# A helical minibinder against XerC

The starting design was a 94-residue minibinder with two helices and an acidic tail, modelled against the bacterial tyrosine recombinase XerC.

Target sequence: MEERSALQPSPVEGEGIFAPDDHDAGRDDDFGPETYTAPDVRDAVAGWLAYLRDAHRYADNTLEAYERDSRQFLAHLAGKDARPVTLARLNALTPHDFRSFLADRRDDGAQSRSLSRTLSALRSLFRTLERTGALQNRSILAVALPKLPPRLPKPVTEAKAKEVVDEAALDGELSAHPWTGARNQAVLLLLYGSGLRISEALGLNRKDAPLGPRDVLRIRGKGGRERLAPVLPVAQTAIADYIEQCPHKLEPQGPLFVGVKGGRLNPRIVQLLLARLRTNLALPATATPHALRHSFATHLLSRGADLRVIQELLGHASLSTTQGYTAVDRDRLFQAYSKAHPRA

Starting design: MTLEDYEEQLNLYGALLEEAGEKFKKASEELLEALQAFIENPSEETRKAVKKADNDFLKEYIDHNMAKEDAEDQWDIIRDFEENGGDEEEEDEE

Predicted complex (target, then binder):
């Protein structure tokens, strides 16, 4: 790996952007972040680290590691660009930019634990910059360190989904709060049977519960798009059973699904449940809420549902409104195809 | 669960999203090839190939969007965890 010319000059004098001039005598030309970051990035990084220290009481050694990891990344970018990094540049990063940096670190001998911490630091930085409005770039979401052998997503079979739901009920029934068995069952049946995201299921209010003749949910996604999600009779029954067993008064404008203390059920509780179920049922780490939603789509396909109907039920944007060269190319060629074959 | 545990889950979702993106790209290329072949030589065989490739493309589009949504939900969960100081009010949870 040619790390020396691109990645080693932090905070050392490097070619171009790391060579301070004597004409800058009015500034302190110590080798700090000024050589590879613009003022907007320097302020953002300082704010990020102060936030972690003050709001979350991160340990000093963790903050030092995060500062070092972010500095190494920023120096890597500045070296490749031959100019200081700006917020505009950070906002334009792609998954390749992150993967290139991590690959260079690995080639320089960074161990898996060090790379994992580096990725966590960068994710934390970009989450904070999004929170403060400094940028909006989630491309790091598509970046991962290899921790598992072949990572092909596999749909959970209908039989396995049933096992997961039954085990979730049992897990709650054996807990200190047995009524949570019914809650867990109802939540998972919405993920599997209606294709809801975990945030959508847990965002339901009591007044909107799909009981009796109401077998359709009106769901508003993150983009403000609304969709109708049908609810299976088995899920309606599970929700009714949960409401009957729940010890809390479920106010109409309040949450449908609640935790033990009566507040809106935290999605982290569902994640903990699924982690226990994976252990108890010897499921792979890929048995996630994603796998349950995928089983919904697979189930509908096996019953002959049109993929366009499934796309609508999941609340996905149509291909004709998606911005991307591949979607445009498909639409262009499909129009030519349709003119050549009227029933295409 | 600690912040490290939530980050491990996000790492898993990142791997799933990367894989789904690769499959979607491949299905996109195969659909464009099938469409091109039909336009050049319209036949029942090339029409069937377009229909199959379009179904595969739509399936991978759906899977890619779902993987993206799961990663985004995990990102938001971690951000909420960070903003609310961890799981301190979840001591009595299951």

The binder's first helix ran past target R123, L141 and P153. Its second helix reached from target L307 and Q311, past H290, to R127 and R268, while the tail lay near target V260. All structures were computed, and every effect on binding is a prediction drawn from the modelled interface, not a measurement.

## The tail and the helix faces

The first mutant, E91->L, replaced a tail glutamate that had no stable contact with XerC. With this edit, the starting design was predicted to be outperformed. The leucine settled against target N266, R268 and I269, probably giving the tail a nonpolar anchor. The edit was kept.

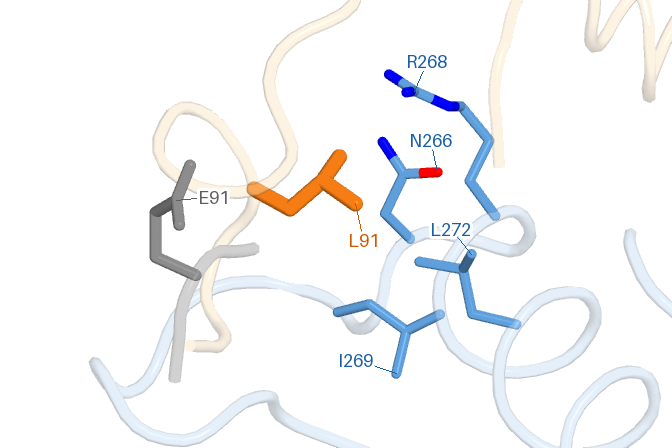
E91->L is shown by target N266, R268 and I269, with the old side chain gray, the new one orange and target residues blue. Here and below, any dashes link polar atoms that lie close in one sampled model; the text follows the consensus of the predictions, so the two can differ.

E7->Q/I62->Y changed a first-helix glutamate that formed salt bridges with target R123 and R127, and a second-helix isoleucine lying against target L307 and Q311. For predicted binding, the pair was detrimental, and it was dropped. Binder Q7 lost both bridges, while Y62 reached target H294, A297 and H316. Lost charge pairing is a plausible cause, though the bulkier ring may have contributed.

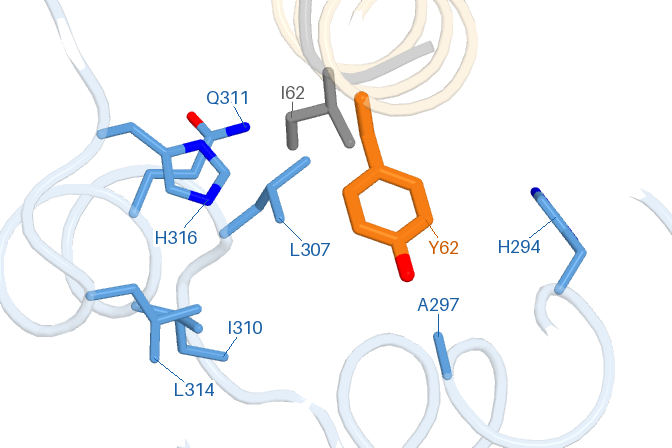
I62->Y is shown among target H294, A297, L307, Q311 and H316.

Y61->E removed a second-helix ring that touched target Q311 and L319 and hydrogen-bonded to T322 and the A317 backbone. The mutant was expected to engage XerC about as tightly as the best design so far, and was set aside. The glutamate's hydrogen bond to target Q311 may have offset the lost contacts.

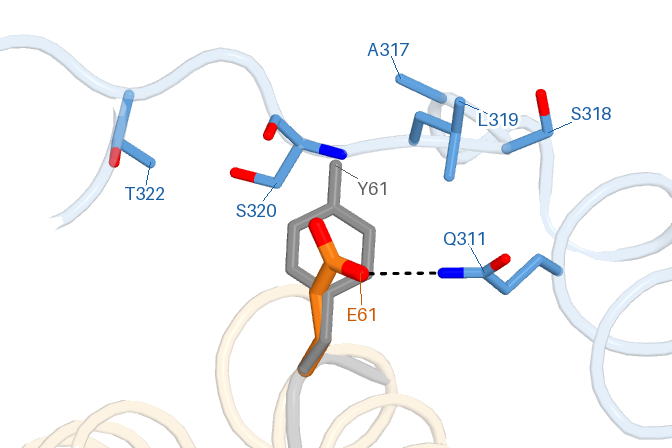
Y61->E is shown near target Q311, A317, L319 and T322.

L3->R/L16->M altered two first-helix leucines, one grazing target Y58 and the other resting on target L152 and P153. The pair was computed to be neutral for binding and was not retained. Binder R3 hydrogen-bonded to target Y58, and M16 touched target P153 and H290, apparently an even trade overall.

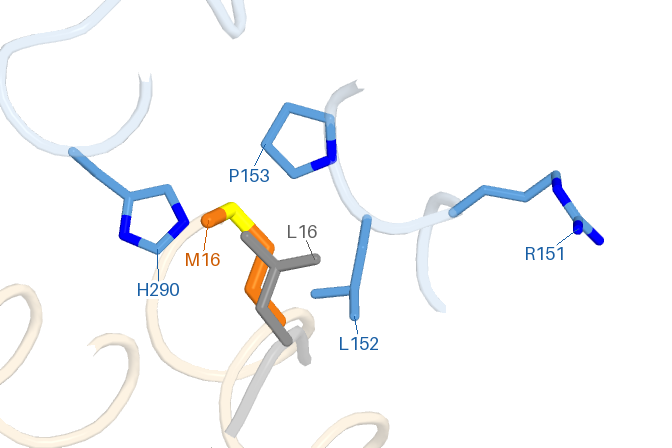
L16->M is shown beside target L152, P153 and H290.

K59->Q replaced a second-helix lysine that only brushed target L307. The binder ended up with worse predicted binding, so the lysine stayed. The glutamine actually made fuller contact with target L307, so the contacts do not explain the loss.

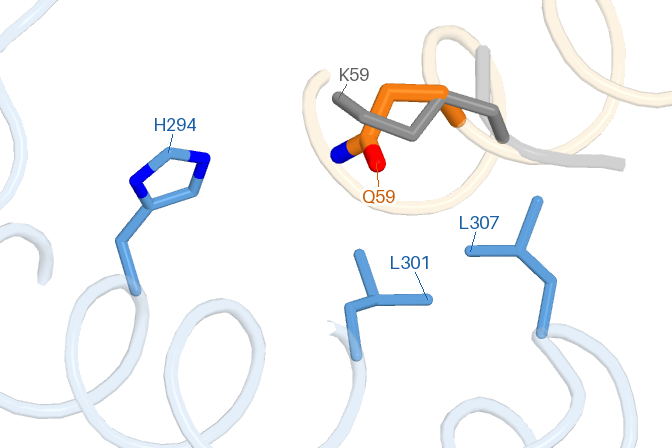
K59->Q is shown with target H294, L301 and L307.

## The first helix and the target's loops

E7->P/E19->H changed the glutamate paired with target R123 and R127, and another first-helix glutamate at the fringe of target R151 and L152. The best design so far remained the better predicted binder. H19 lay against target L152, but P7 made no salt bridges, and proline also tends to disrupt helices. Both mutants lacking binder E7 fared worse, suggesting that its charge mattered, although neither isolated it.

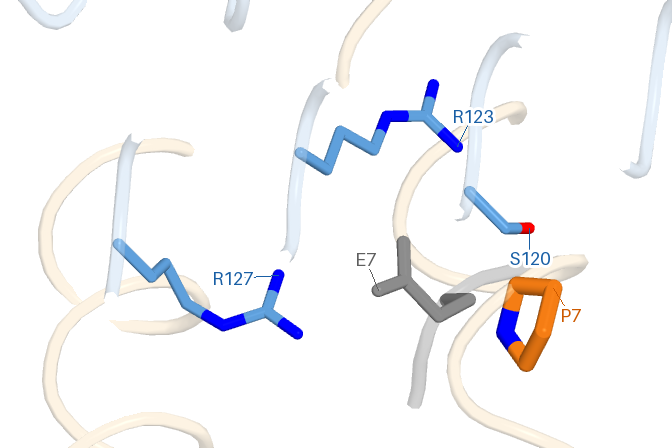
E7->P is shown facing target S120, R123 and R127.

L16->W returned to the leucine on target L152 and P153. As far as modelled binding went, the edit was beneficial, and it was carried forward. The tryptophan hydrogen-bonded to the backbone of target R151 and spread across R151, L152, P153, T286 and H290. Its broad, rigid ring probably filled the space between these target segments better than leucine or the flexible methionine.

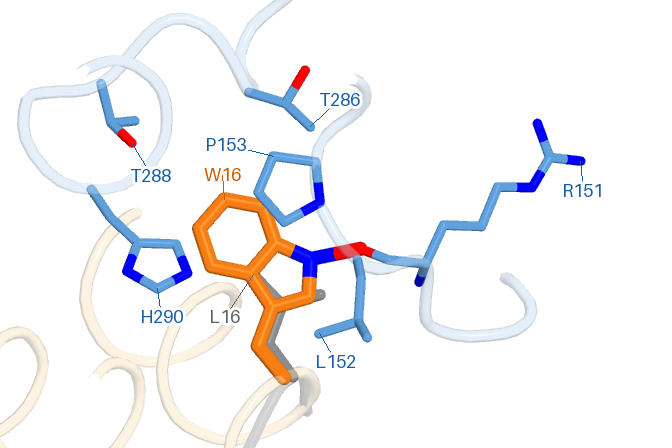
L16->W is shown among target R151, L152, P153, T286 and H290.

N84->A/L91->D changed an asparagine at the end of the second helix, just within reach of target R57, and the tail leucine on target R268 and I269. This mutant was predicted to hold XerC less tightly than the best design so far, and was discarded. A84 had no lasting contact, and D91 shifted to target K261. The result fits a preference for leucine over an acid at binder position 91, though the alanine may share the blame.

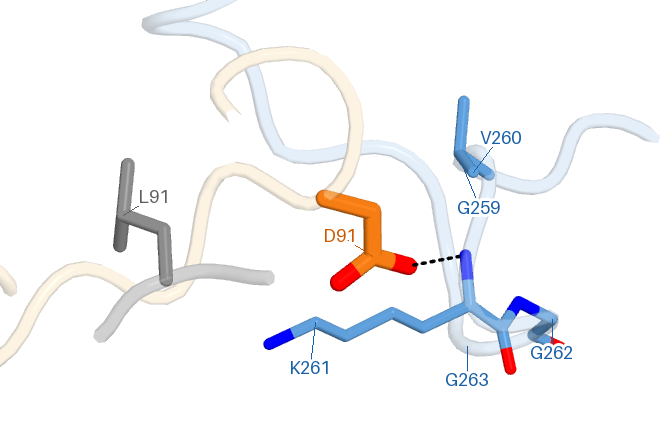
L91->D is shown by the target loop from G259 to G263.

## Along the second helix and its neighbors

L17->I/D73->Y altered a first-helix leucine on target L141 and A142, and a second-helix aspartate that paired with target R197, touched I198 and hydrogen-bonded to S199. The pair was strongly unfavorable for computed binding and was dropped. I17 kept the leucine's partners. Y73 reached target H290 and the P267 backbone but gave up the R197 and S199 interactions, so the likelier cause was a large ring in a site suited to a small acid.

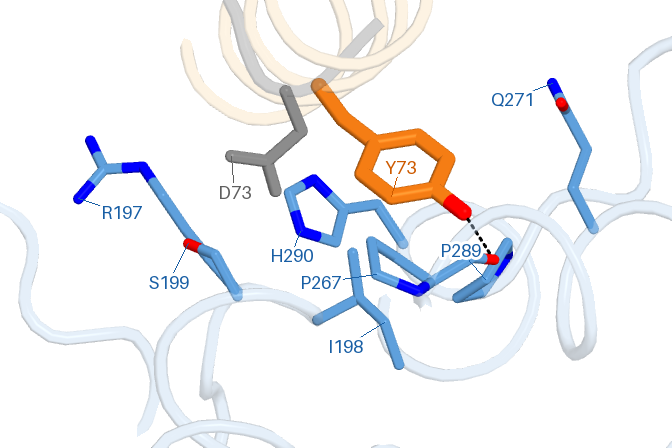
D73->Y is shown with target R197, I198, S199, P267 and H290.

Y61->E/Q74->L again replaced the tyrosine by target A317, L319 and T322, along with a second-helix glutamine hydrogen-bonded to target Q271. The binder came out with better predicted binding, and both edits were kept. E61 hydrogen-bonded to target Q311 and touched L319, while L74 only skimmed target Q271. Since Y61->E alone had been neutral in an earlier design, the leucine was the likelier contributor.

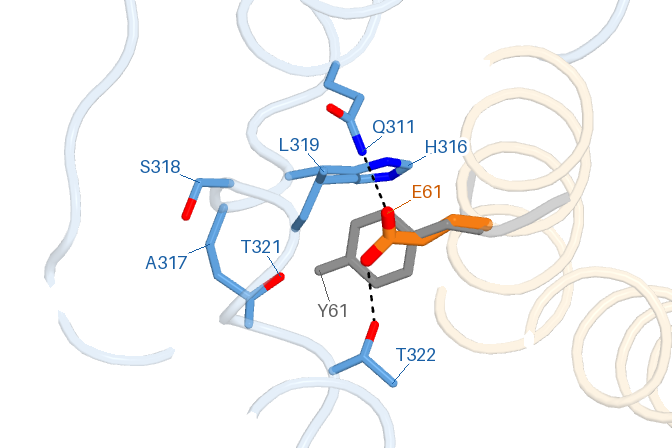
Y61->E is shown beside target Q311, A317, L319 and T322.

Q9->R/E72->S changed a first-helix glutamine loosely touching target R278, A285 and T288, and a second-helix glutamate against target L141. The best design so far was predicted to remain the better binder by a wide margin. R9 and S72 formed hydrogen bonds with target A285 and R138 respectively, but R9 also brought a positive charge close to target R278. Repulsion there, or the loss of an acid beside a basic surface, could account for the drop.

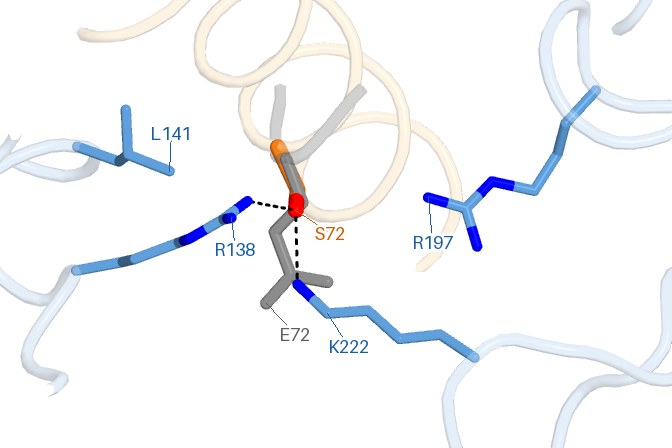
E72->S is shown near target R138, L141, R197 and K222.

N11->Q/D63->F replaced a first-helix asparagine that touched target A144 and bonded to the L145 backbone, and a second-helix aspartate hydrogen-bonded to target H294. For expected binding the pair was beneficial, and both edits were adopted. The longer Q11 kept the asparagine's contacts, bonded to target R123 and lay along L145 and K147. F63 covered target H294, A297 and L301, a largely nonpolar patch suited to a ring. Either edit, or both, could have supplied the gain.

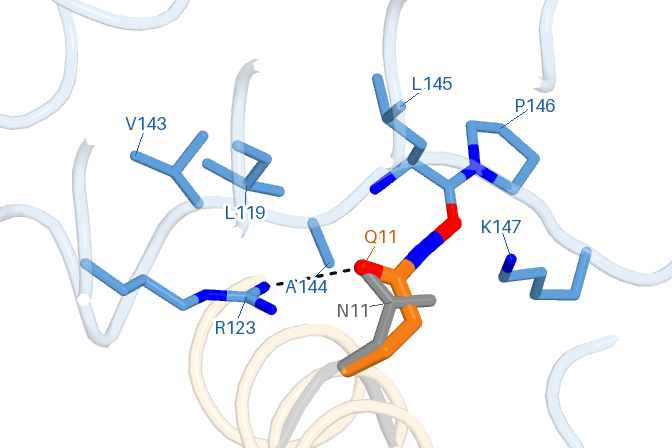
N11->Q is shown with target R123, A144, L145 and K147.

## The rim and center of the interface

S28->N changed a first-helix serine with no consistent partner on XerC. The mutant was modelled to engage the target about as tightly as the best design so far, and was not kept. The asparagine found no partner either, as expected for a position outside the interface.

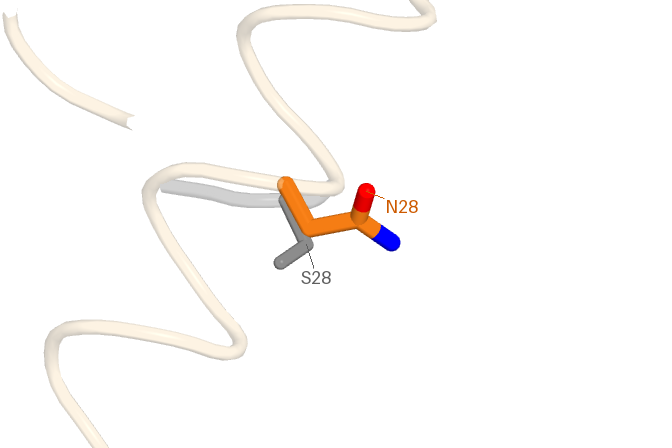
S28->N is shown with no target residue near enough to draw.

L74->Q reverted the leucine that skimmed target Q271. The edit was unfavorable for predicted binding, so the leucine stayed. Glutamine regained its hydrogen bond to target Q271, while binder Q11 lost packing against target A144 and L145. This reversal isolated the benefit of leucine, though not its cause. Perhaps the bond did not repay the cost of taking an amide out of water.

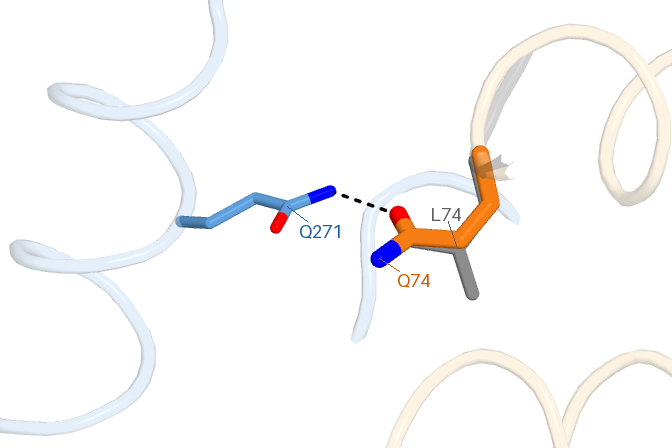
L74->Q is shown next to target Q271.

M66->F replaced a second-helix methionine nestled against target R293, A297 and L314. The binder ended up binding worse in the prediction, and the methionine was retained. The ring kept those partners and added target H294 and H316, so the local contacts give no clear reason. A flexible chain may simply have fitted better.

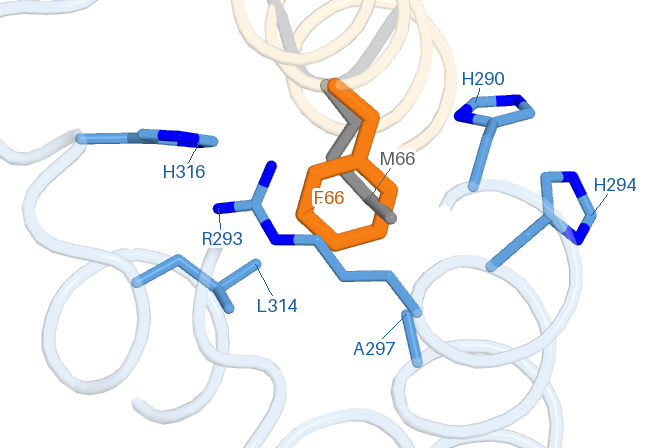
M66->F is shown among target R293, H294, A297, L314 and H316.

## The whole interface

The best design overall carried N11->Q/L16->W/Y61->E/D63->F/Q74->L/E91->L. It was predicted to bind far better than the starting design, with a confidently modelled interface.

Final design: MTLEDYEEQLQLYGAWLEEAGEKFKKASEELLEALQAFIENPSEETRKAVKKADNDFLKEEIFHNMAKEDAEDLWDIIRDFEENGGDEEELDEE

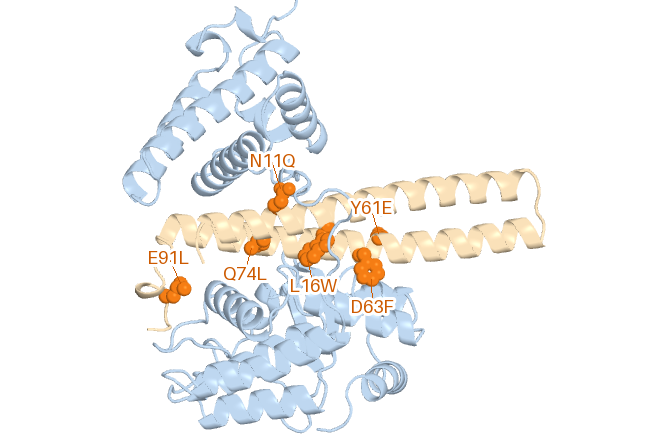
The final complex is shown with the target pale blue, the binder pale orange and side chains that differ from the start as orange spheres.

The predictions favor a binder that combines nonpolar anchors with acids facing XerC's arginines. Single edits support tryptophan at binder position 16, leucine at 74 and 91, methionine over phenylalanine at 66, and lysine over glutamine at 59. Binder Q11 and F63 are favored as a pair. Paired edits also suggest keeping binder E7 against target R123 and R127, and binder D73 against target R197 and S199. Binder positions 28 and 61 appear tolerant of the substitutions tried.

The predictions argue against removing those acids, putting an acid at binder position 91, or placing a positive charge near target R278. They also caution against judging an edit by its contacts alone, since an added hydrogen bond or a wider footprint sometimes came with weaker predicted binding.